User: The target is the protein with UniProt accession A3DCH1, and the binder is a nanobody, numbered sequentially along its chain.

Target sequence: NDLLYERTFDEGLCFPWHTCEDSGGKCDFAVVDVPGEPGNKAFRLTVIDKGQNKWSVQMRHRGITLEQGHTYTVRFTIWSDKSCRVYAKIGQMGEPYTEYWNNNWNPFNLTPGQKLTVEQNFTMNYPTDDTCEFTFHLGGELAAGTPYYVYLDDVSLYDP

Starting nanobody: QLQLVESGGGLVQPGGSLRLSCEASGFTFSDYSMSWYRQAPGKQRELVAFISAMGSNTYADSVKGRFTISRDNAKNTVYLQMNSLRPEDTAIYYCAKDRATPFGTDDYWGKGTPVTVSS

The two are predicted to dock like this:
Amino acid sequence: NDLLYERTFDEGLCFPWHTCEDSGGKCDFAVVDVPGEPGNKAFRLTVIDKGQNKWSVQMRHRGITLEQGHTYTVRFTIWSDKSCRVYAKIGQMGEPYTEYWNNNWNPFNLTPGQKLTVEQNFTMNYPTDDTCEFTFHLGGELAAGTPYYVYLDDVSLYDP
Amino acid sequence: QLQLVESGGGLVQPGGSLRLSCEASGFTFSDYSMSWYRQAPGKQRELVAFISAMGSNTYADSVKGRFTISRDNAKNTVYLQMNSLRPEDTAIYYCAKDRATPFGTDDYWGKGTPVTVSS
């Protein structure tokens, strides 16, 4: 019922979450302990160079199929050690790059020291699509002064 | 012109080893993450292993502990060391520079190198 293979990172694994860079973007990743939360781990993105564009630094999970007529719940907890923005979306990983969920085209603001938990529903009104990805863009104008960290945890794409 | 050329595939017995290589050209290799995918007959292409530009990596559960991805930036080459091979690892293996965005970057795939694990 959850479309994501890896959701909690608590076993120290992140597959298939990975990073992507473009247009001068540079980043890296690790799975790390969350301070003050024994047994809890998170995916940590290191933003090393913001690059030219919002998409120049990404963390993402591919291999997603969205079925027409289904209503999904998107949930994640995300935070950073710097004030930055993140553009989150679920959509096609190839042409024509349709975005099926993207928080109404609005990036999320991250405030240092504050975890943001997002939970939203969306309905797949397009034909069933097996070319989808869940991705977070963190490059370009979205970024803070580099280098810095963005953490992702408890991420879910649930189909009841 | 961007090129990814895989080599090192072949026929091997169960329990054997192979080392796949993927030589890249046409882009600044050291700036980009690289992946290995595989596609078995009648199945969709699946991610097997990923390595970031900085050398961090992750693996599918089905291959973790048996496969190792690595890169040599001086040679513009990414490798997949495959140990303890099983018949279910039979597939065409593709090196990839995954697409960053729809706005100007195409997916780049090699032509693949076949691996057959059989008695």

Advisor: All structures here are predicted, and the effect of each replacement is inferred from those predictions rather than measured.

User: What do Thr58Val and Thr105His do to the starting nanobody?

Advisor: The pair is predicted to be strongly deleterious, so the start remains the reference, the best design so far. Binder Thr58, in CDR2, lies against target Cys14, Phe15 and Phe29 and hydrogen-bonds to the Phe15 backbone, while Thr105 in CDR3 only grazes target Tyr97. The variant has no reliably placed complex. Valine lacks the hydroxyl for that hydrogen bond and histidine adds bulk, so either could be responsible.

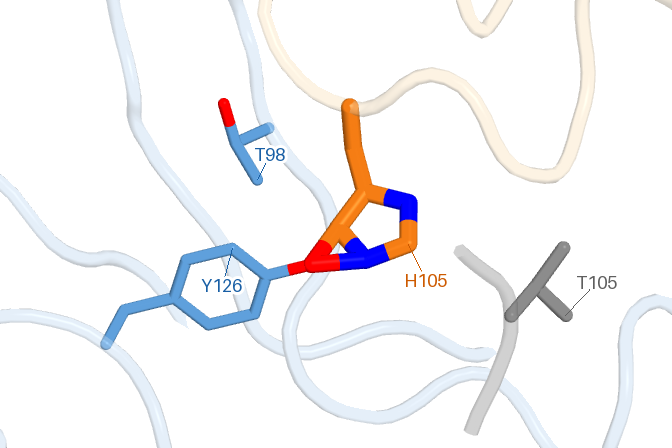
Thr105His near target Thr98 and Tyr126, with the old binder overlaid on the new pose, the old side chain gray, the new one orange and target residues blue. These views use one predicted model apiece and draw its polar contacts as dashes; a bond that most other predictions lack is treated as absent in the text.

User: What about Ser52Trp with Asp106Gln?

Advisor: The predicted effect is strongly negative, and the reference stays. Binder Ser52, in CDR2, hydrogen-bonds to target Asp28 and touches Phe29, whereas Asp106 in CDR3 has no consistent contact. No dependable binding mode emerges afterward. Tryptophan probably cannot fit where serine does, though this step does not separate the replacements.

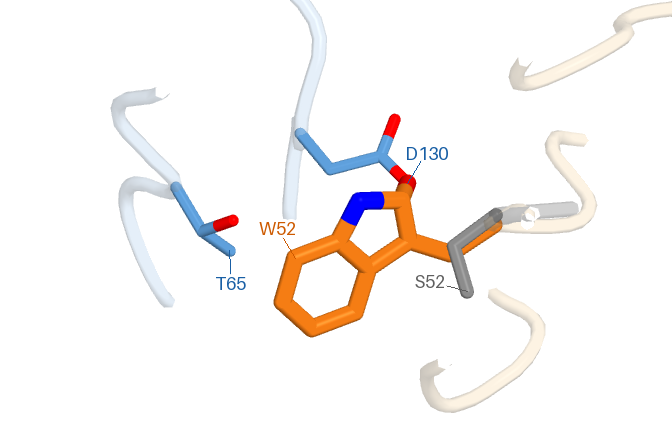
Ser52Trp with target Thr65 and Asp130, the old binder overlaid on the new pose.

User: How do Asn57Thr and Asp106Glu fare?

Advisor: They are predicted to be beneficial, and both enter the reference. Binder position 57, in CDR2, only brushes target Phe29 with either side chain, and position 106 still has no steady partner. Nearby, binder Thr58 loses its contact with target Cys14. These contacts do not explain the gain.

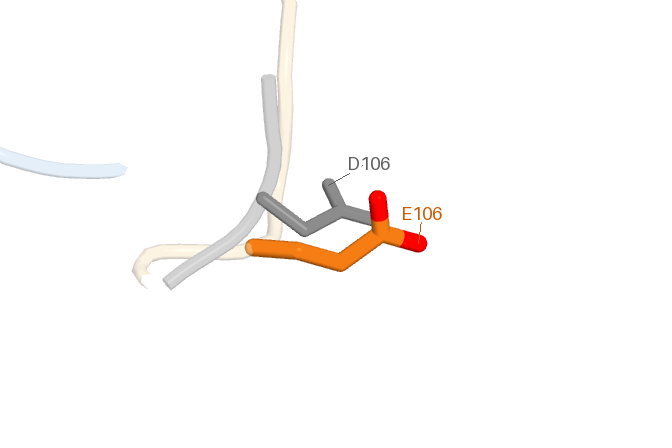
Asp106Glu, with no target residue close enough to draw.

User: What happens with Thr101Ile?

Advisor: It is predicted to be neutral and is not kept. In CDR3, threonine makes only glancing contact with target Trp55 and Tyr97. Isoleucine rests against Tyr97, and its backbone hydrogen-bonds to Trp55. Binder Arg99 gains a backbone hydrogen bond to target Arg60 but also approaches the like-charged Arg62, so gains and costs may cancel.

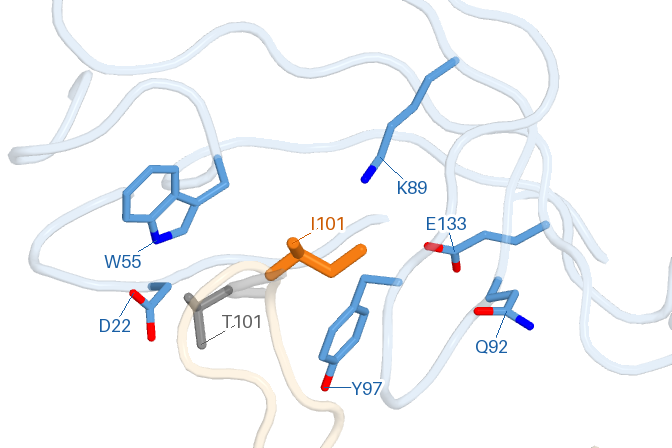
Thr101Ile among target Asp22, Trp55, Lys89, Gln92, Tyr97 and Glu133.

User: And Thr57Asn together with Asp98Trp?

Advisor: This step has a large negative predicted effect, and neither replacement is retained. Binder Asp98, in CDR3, forms salt bridges with target Arg60 and Arg62, while Thr57 hardly reaches target Phe29. The variant cannot be placed with confidence. Since the start has a defined interface with Asn57, the likelier cause is exchanging the arginines' acidic partner for a bulky, uncharged ring.

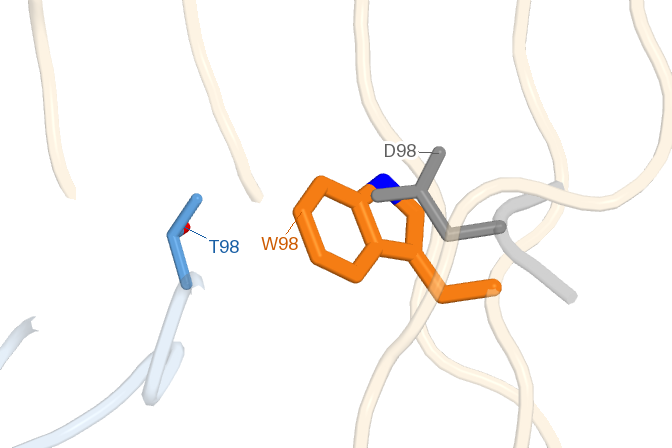
Asp98Trp with target Thr98, the old binder overlaid on the new pose.

User: What does Ala100Trp do?

Advisor: It is predicted to be deleterious, leaving the reference unchanged. Both side chains at this CDR3 position sit against target Asp22, so the much larger ring finds no additional partner. Contacts appear elsewhere, including a hydrogen bond from binder Arg99 to target Tyr97, but a large aromatic group may simply suit this acidic loop poorly.

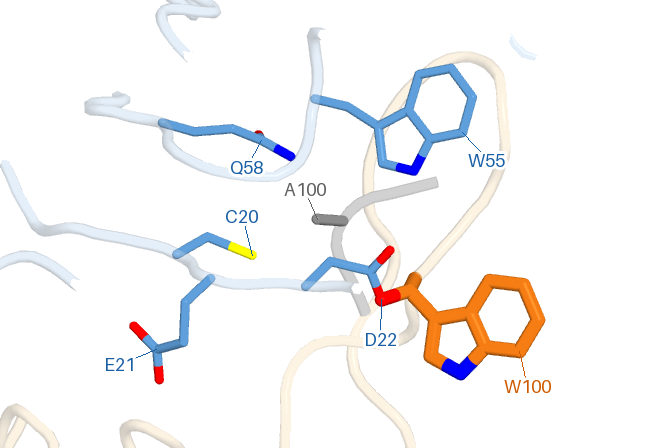
Ala100Trp beside target Cys20, Glu21, Asp22, Trp55 and Gln58.

User: How about Asp107Glu?

Advisor: The predicted effect is strongly positive, and Glu107 joins the reference. This CDR3 residue forms a salt bridge with target Arg62 before and after. Around it, binder Asp98 and Thr105 gain contact with target Cys20, and binder Thr101 hydrogen-bonds to target Tyr97, while binder Thr58 and Pro102 lose packing against target Phe15 and Trp55, respectively. The extra methylene plausibly preserves the charge pair while letting the loop settle more favorably.

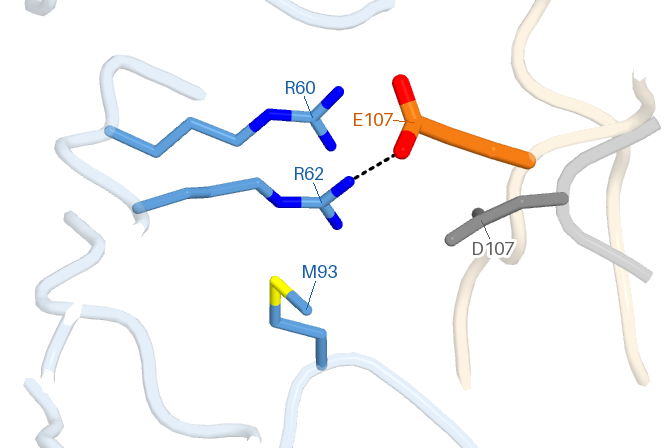
Asp107Glu with target Arg60, Arg62 and Met93.

User: What follows from Phe50His and Thr58Leu?

Advisor: Together they are predicted to be strongly deleterious, and both are dropped. Binder Phe50, in CDR2, covers target His18, Thr19 and Phe29, and binder Thr58 also touches Phe29 while bonding to the Phe15 backbone. The variant yields no trustworthy arrangement. Histidine makes the ring smaller and more polar, and leucine removes a hydroxyl, so either may disrupt this patch.

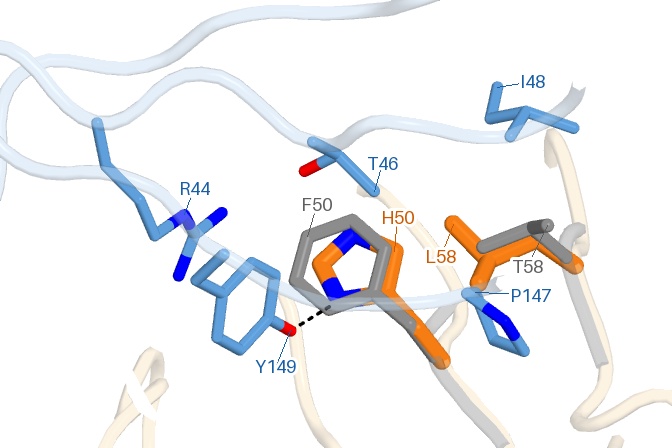
Phe50His and Thr58Leu with target Arg44, Thr46, Ile48, Pro147 and Tyr149, the old binder overlaid on the new pose.

User: What about Ala53Thr with Thr105Val?

Advisor: The predicted effect is negative, so the reference holds. Binder Ala53, in CDR2, has no stable contact, whereas threonine there hydrogen-bonds to target Glu21 through both backbone and side chain. Binder Val105 keeps the packing against target Cys20 and Asp22 and adds Trp55, but loses a backbone hydrogen bond to Tyr97. Binder Ser33 and Ser56 each lose a hydrogen bond as well, to target Glu21 and Phe29. The losses may outweigh the gains, but neither replacement can be singled out.

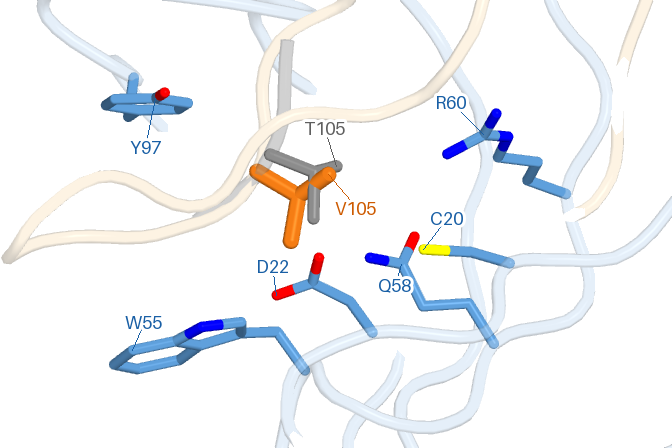
Thr105Val among target Cys20, Asp22, Trp55, Gln58, Arg60 and Tyr97.

User: And Ala53Glu alone?

Advisor: It is predicted to be strongly deleterious, and alanine stays. The glutamate reaches target Glu21 and Lys26 and hydrogen-bonds to the Cys27 backbone, but brings its negative charge close to that of Glu21. Repulsion is a reasonable explanation. The binder's CDR3 contacts also shift, gaining salt bridges but losing the bond from Thr101 to target Tyr97.

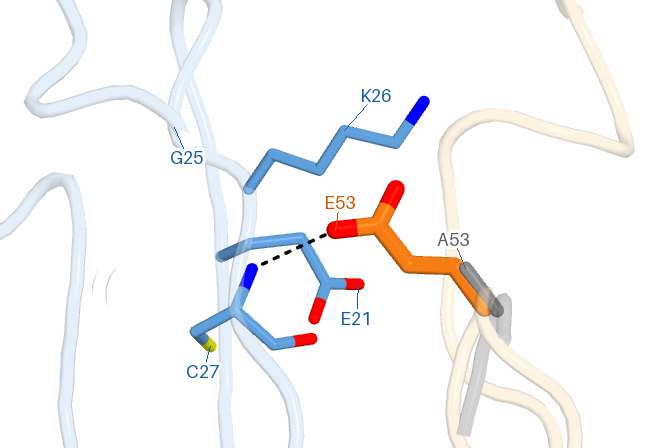
Ala53Glu beside target Glu21, Gly25, Lys26 and Cys27.

User: How do Ala53Ser and Ala100Ser fare?

Advisor: This pair is predicted to be beneficial, and both are carried forward. Binder Ser53 makes backbone and side-chain hydrogen bonds to target Glu21, which alanine does not, although binder Ser33 gives up its backbone bond to that residue. At binder position 100, simple packing against target Asp22 becomes hydrogen bonding to Asp22 and Ser23. Small hydroxyl groups seem well matched to this acidic stretch, but the share of each serine is unknown.

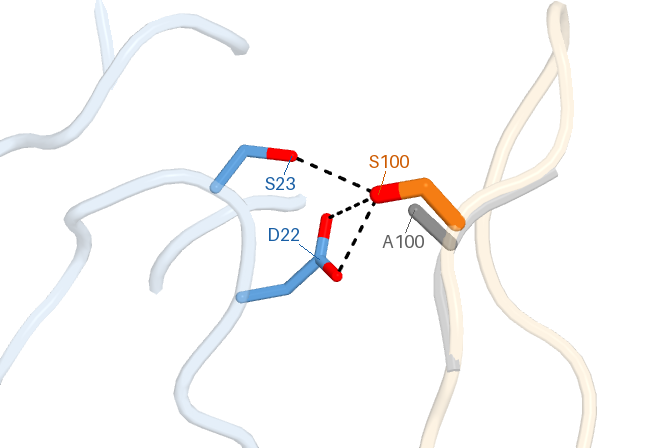
Ala100Ser with target Asp22 and Ser23.

User: What does Phe50Gln do?

Advisor: A strongly negative effect is predicted, and Phe50 is retained. Without its ring against target His18, Thr19 and Phe29, the nanobody has no convincing position on the target. This step isolates position 50 and suggests that a flexible amide cannot stand in for a broad hydrophobic face.

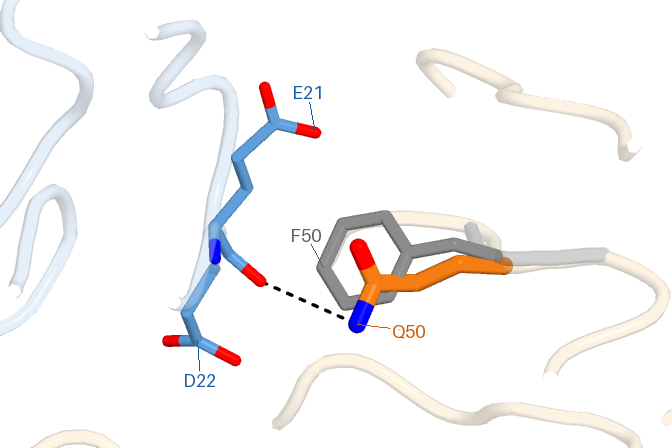
Phe50Gln with target Glu21 and Asp22, the old binder overlaid on the new pose.

User: What happens with Tyr32Lys and Gly104Met?

Advisor: They are predicted to be deleterious and are set aside. Binder Tyr32, in CDR1, skims target Glu21, Asp22 and Ser23, while lysine bonds to the Glu21 backbone and forms a salt bridge with Asp22. In CDR3, Met104 trades glycine's backbone hydrogen bond to target Trp55 for packing against Trp55, Lys89, Tyr97 and His137. Binder Thr105 also loses its backbone bond to target Tyr97. The loop may need glycine to form these bonds, though the lysine could carry a cost too.

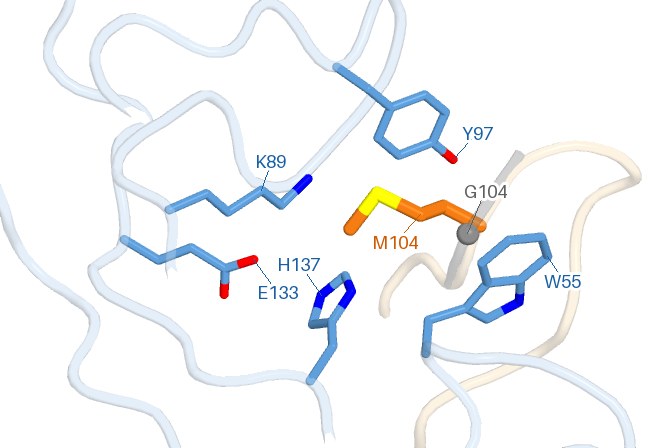
Gly104Met among target Trp55, Lys89, Tyr97, Glu133 and His137.

User: How about Ser53Gly?

Advisor: The predicted effect is strongly negative, and serine stays. Binder Ser53 hydrogen-bonds to target Glu21, and with glycine no reliable complex is predicted. Losing the hydroxyl is unlikely to be the whole reason, because alanine supports an interface without it. Glycine's extra backbone freedom may unsettle CDR2.

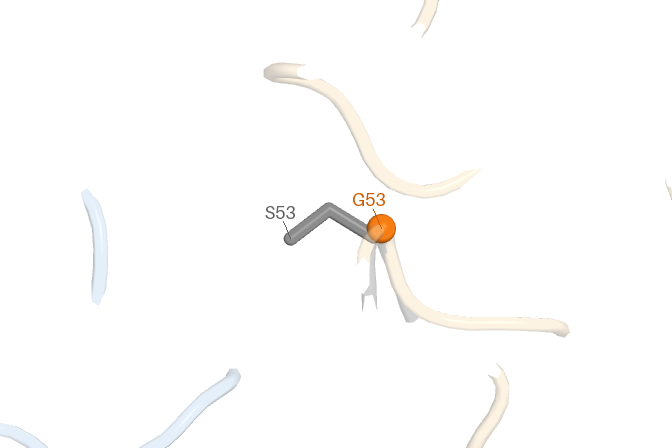
Ser53Gly, the old binder overlaid on the new pose, with no target residue close enough to draw.

User: Which design ranks highest overall?

Advisor: It is the one carrying Ala53Ser, Asn57Thr, Ala100Ser, Asp106Glu and Asp107Glu. It ranks far above the start, and its interface is predicted with confidence.

Its sequence: QLQLVESGGGLVQPGGSLRLSCEASGFTFSDYSMSWYRQAPGKQRELVAFISSMGSTTYADSVKGRFTISRDNAKNTVYLQMNSLRPEDTAIYYCAKDRSTPFGTEEYWGKGTPVTVSS

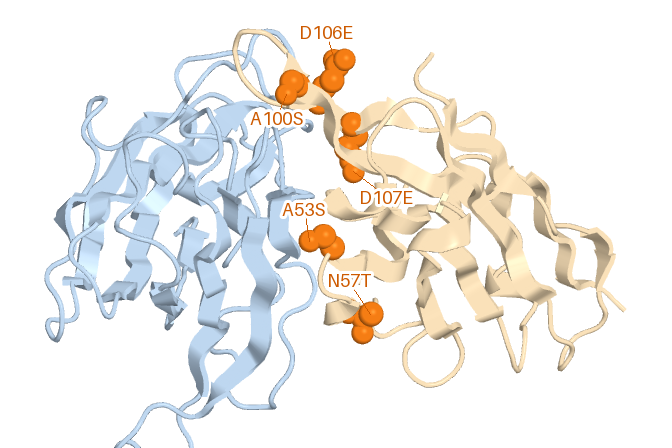
The whole final complex, with the target pale blue, the binder pale orange and side chains that differ from the start as orange spheres.

User: What does this target want from a binder?

Advisor: The predictions favor a hydrophobic aromatic ring at binder position 50, against target His18, Thr19 and Phe29, with small polar residues nearby. Binder Ser52 and Ser56 bond to target Asp28, and binder Thr58 to the target's Phe15 backbone, though none of these three is tested alone.

Opposite target Arg60 and Arg62, they favor acidic side chains, namely binder Asp98 and Glu107. Glutamate over aspartate at 107 is the clearest single gain. Along target Glu21 to Ser23, they favor small hydrogen-bond donors, with serines at binder positions 53 and 100 supported as a pair. The top design also keeps Gly104 and Thr105, whose backbones bond to target Trp55 and Tyr97.

The predictions argue against glutamine at binder position 50, glutamate or glycine at 53 and tryptophan at 100. With less certainty, because the replacements come in pairs, they also disfavor tryptophan at 52 or 98 and loss of threonine at 58 or 105. Larger side chains often add contacts here without improving predicted binding, so matching size and charge appears to matter more.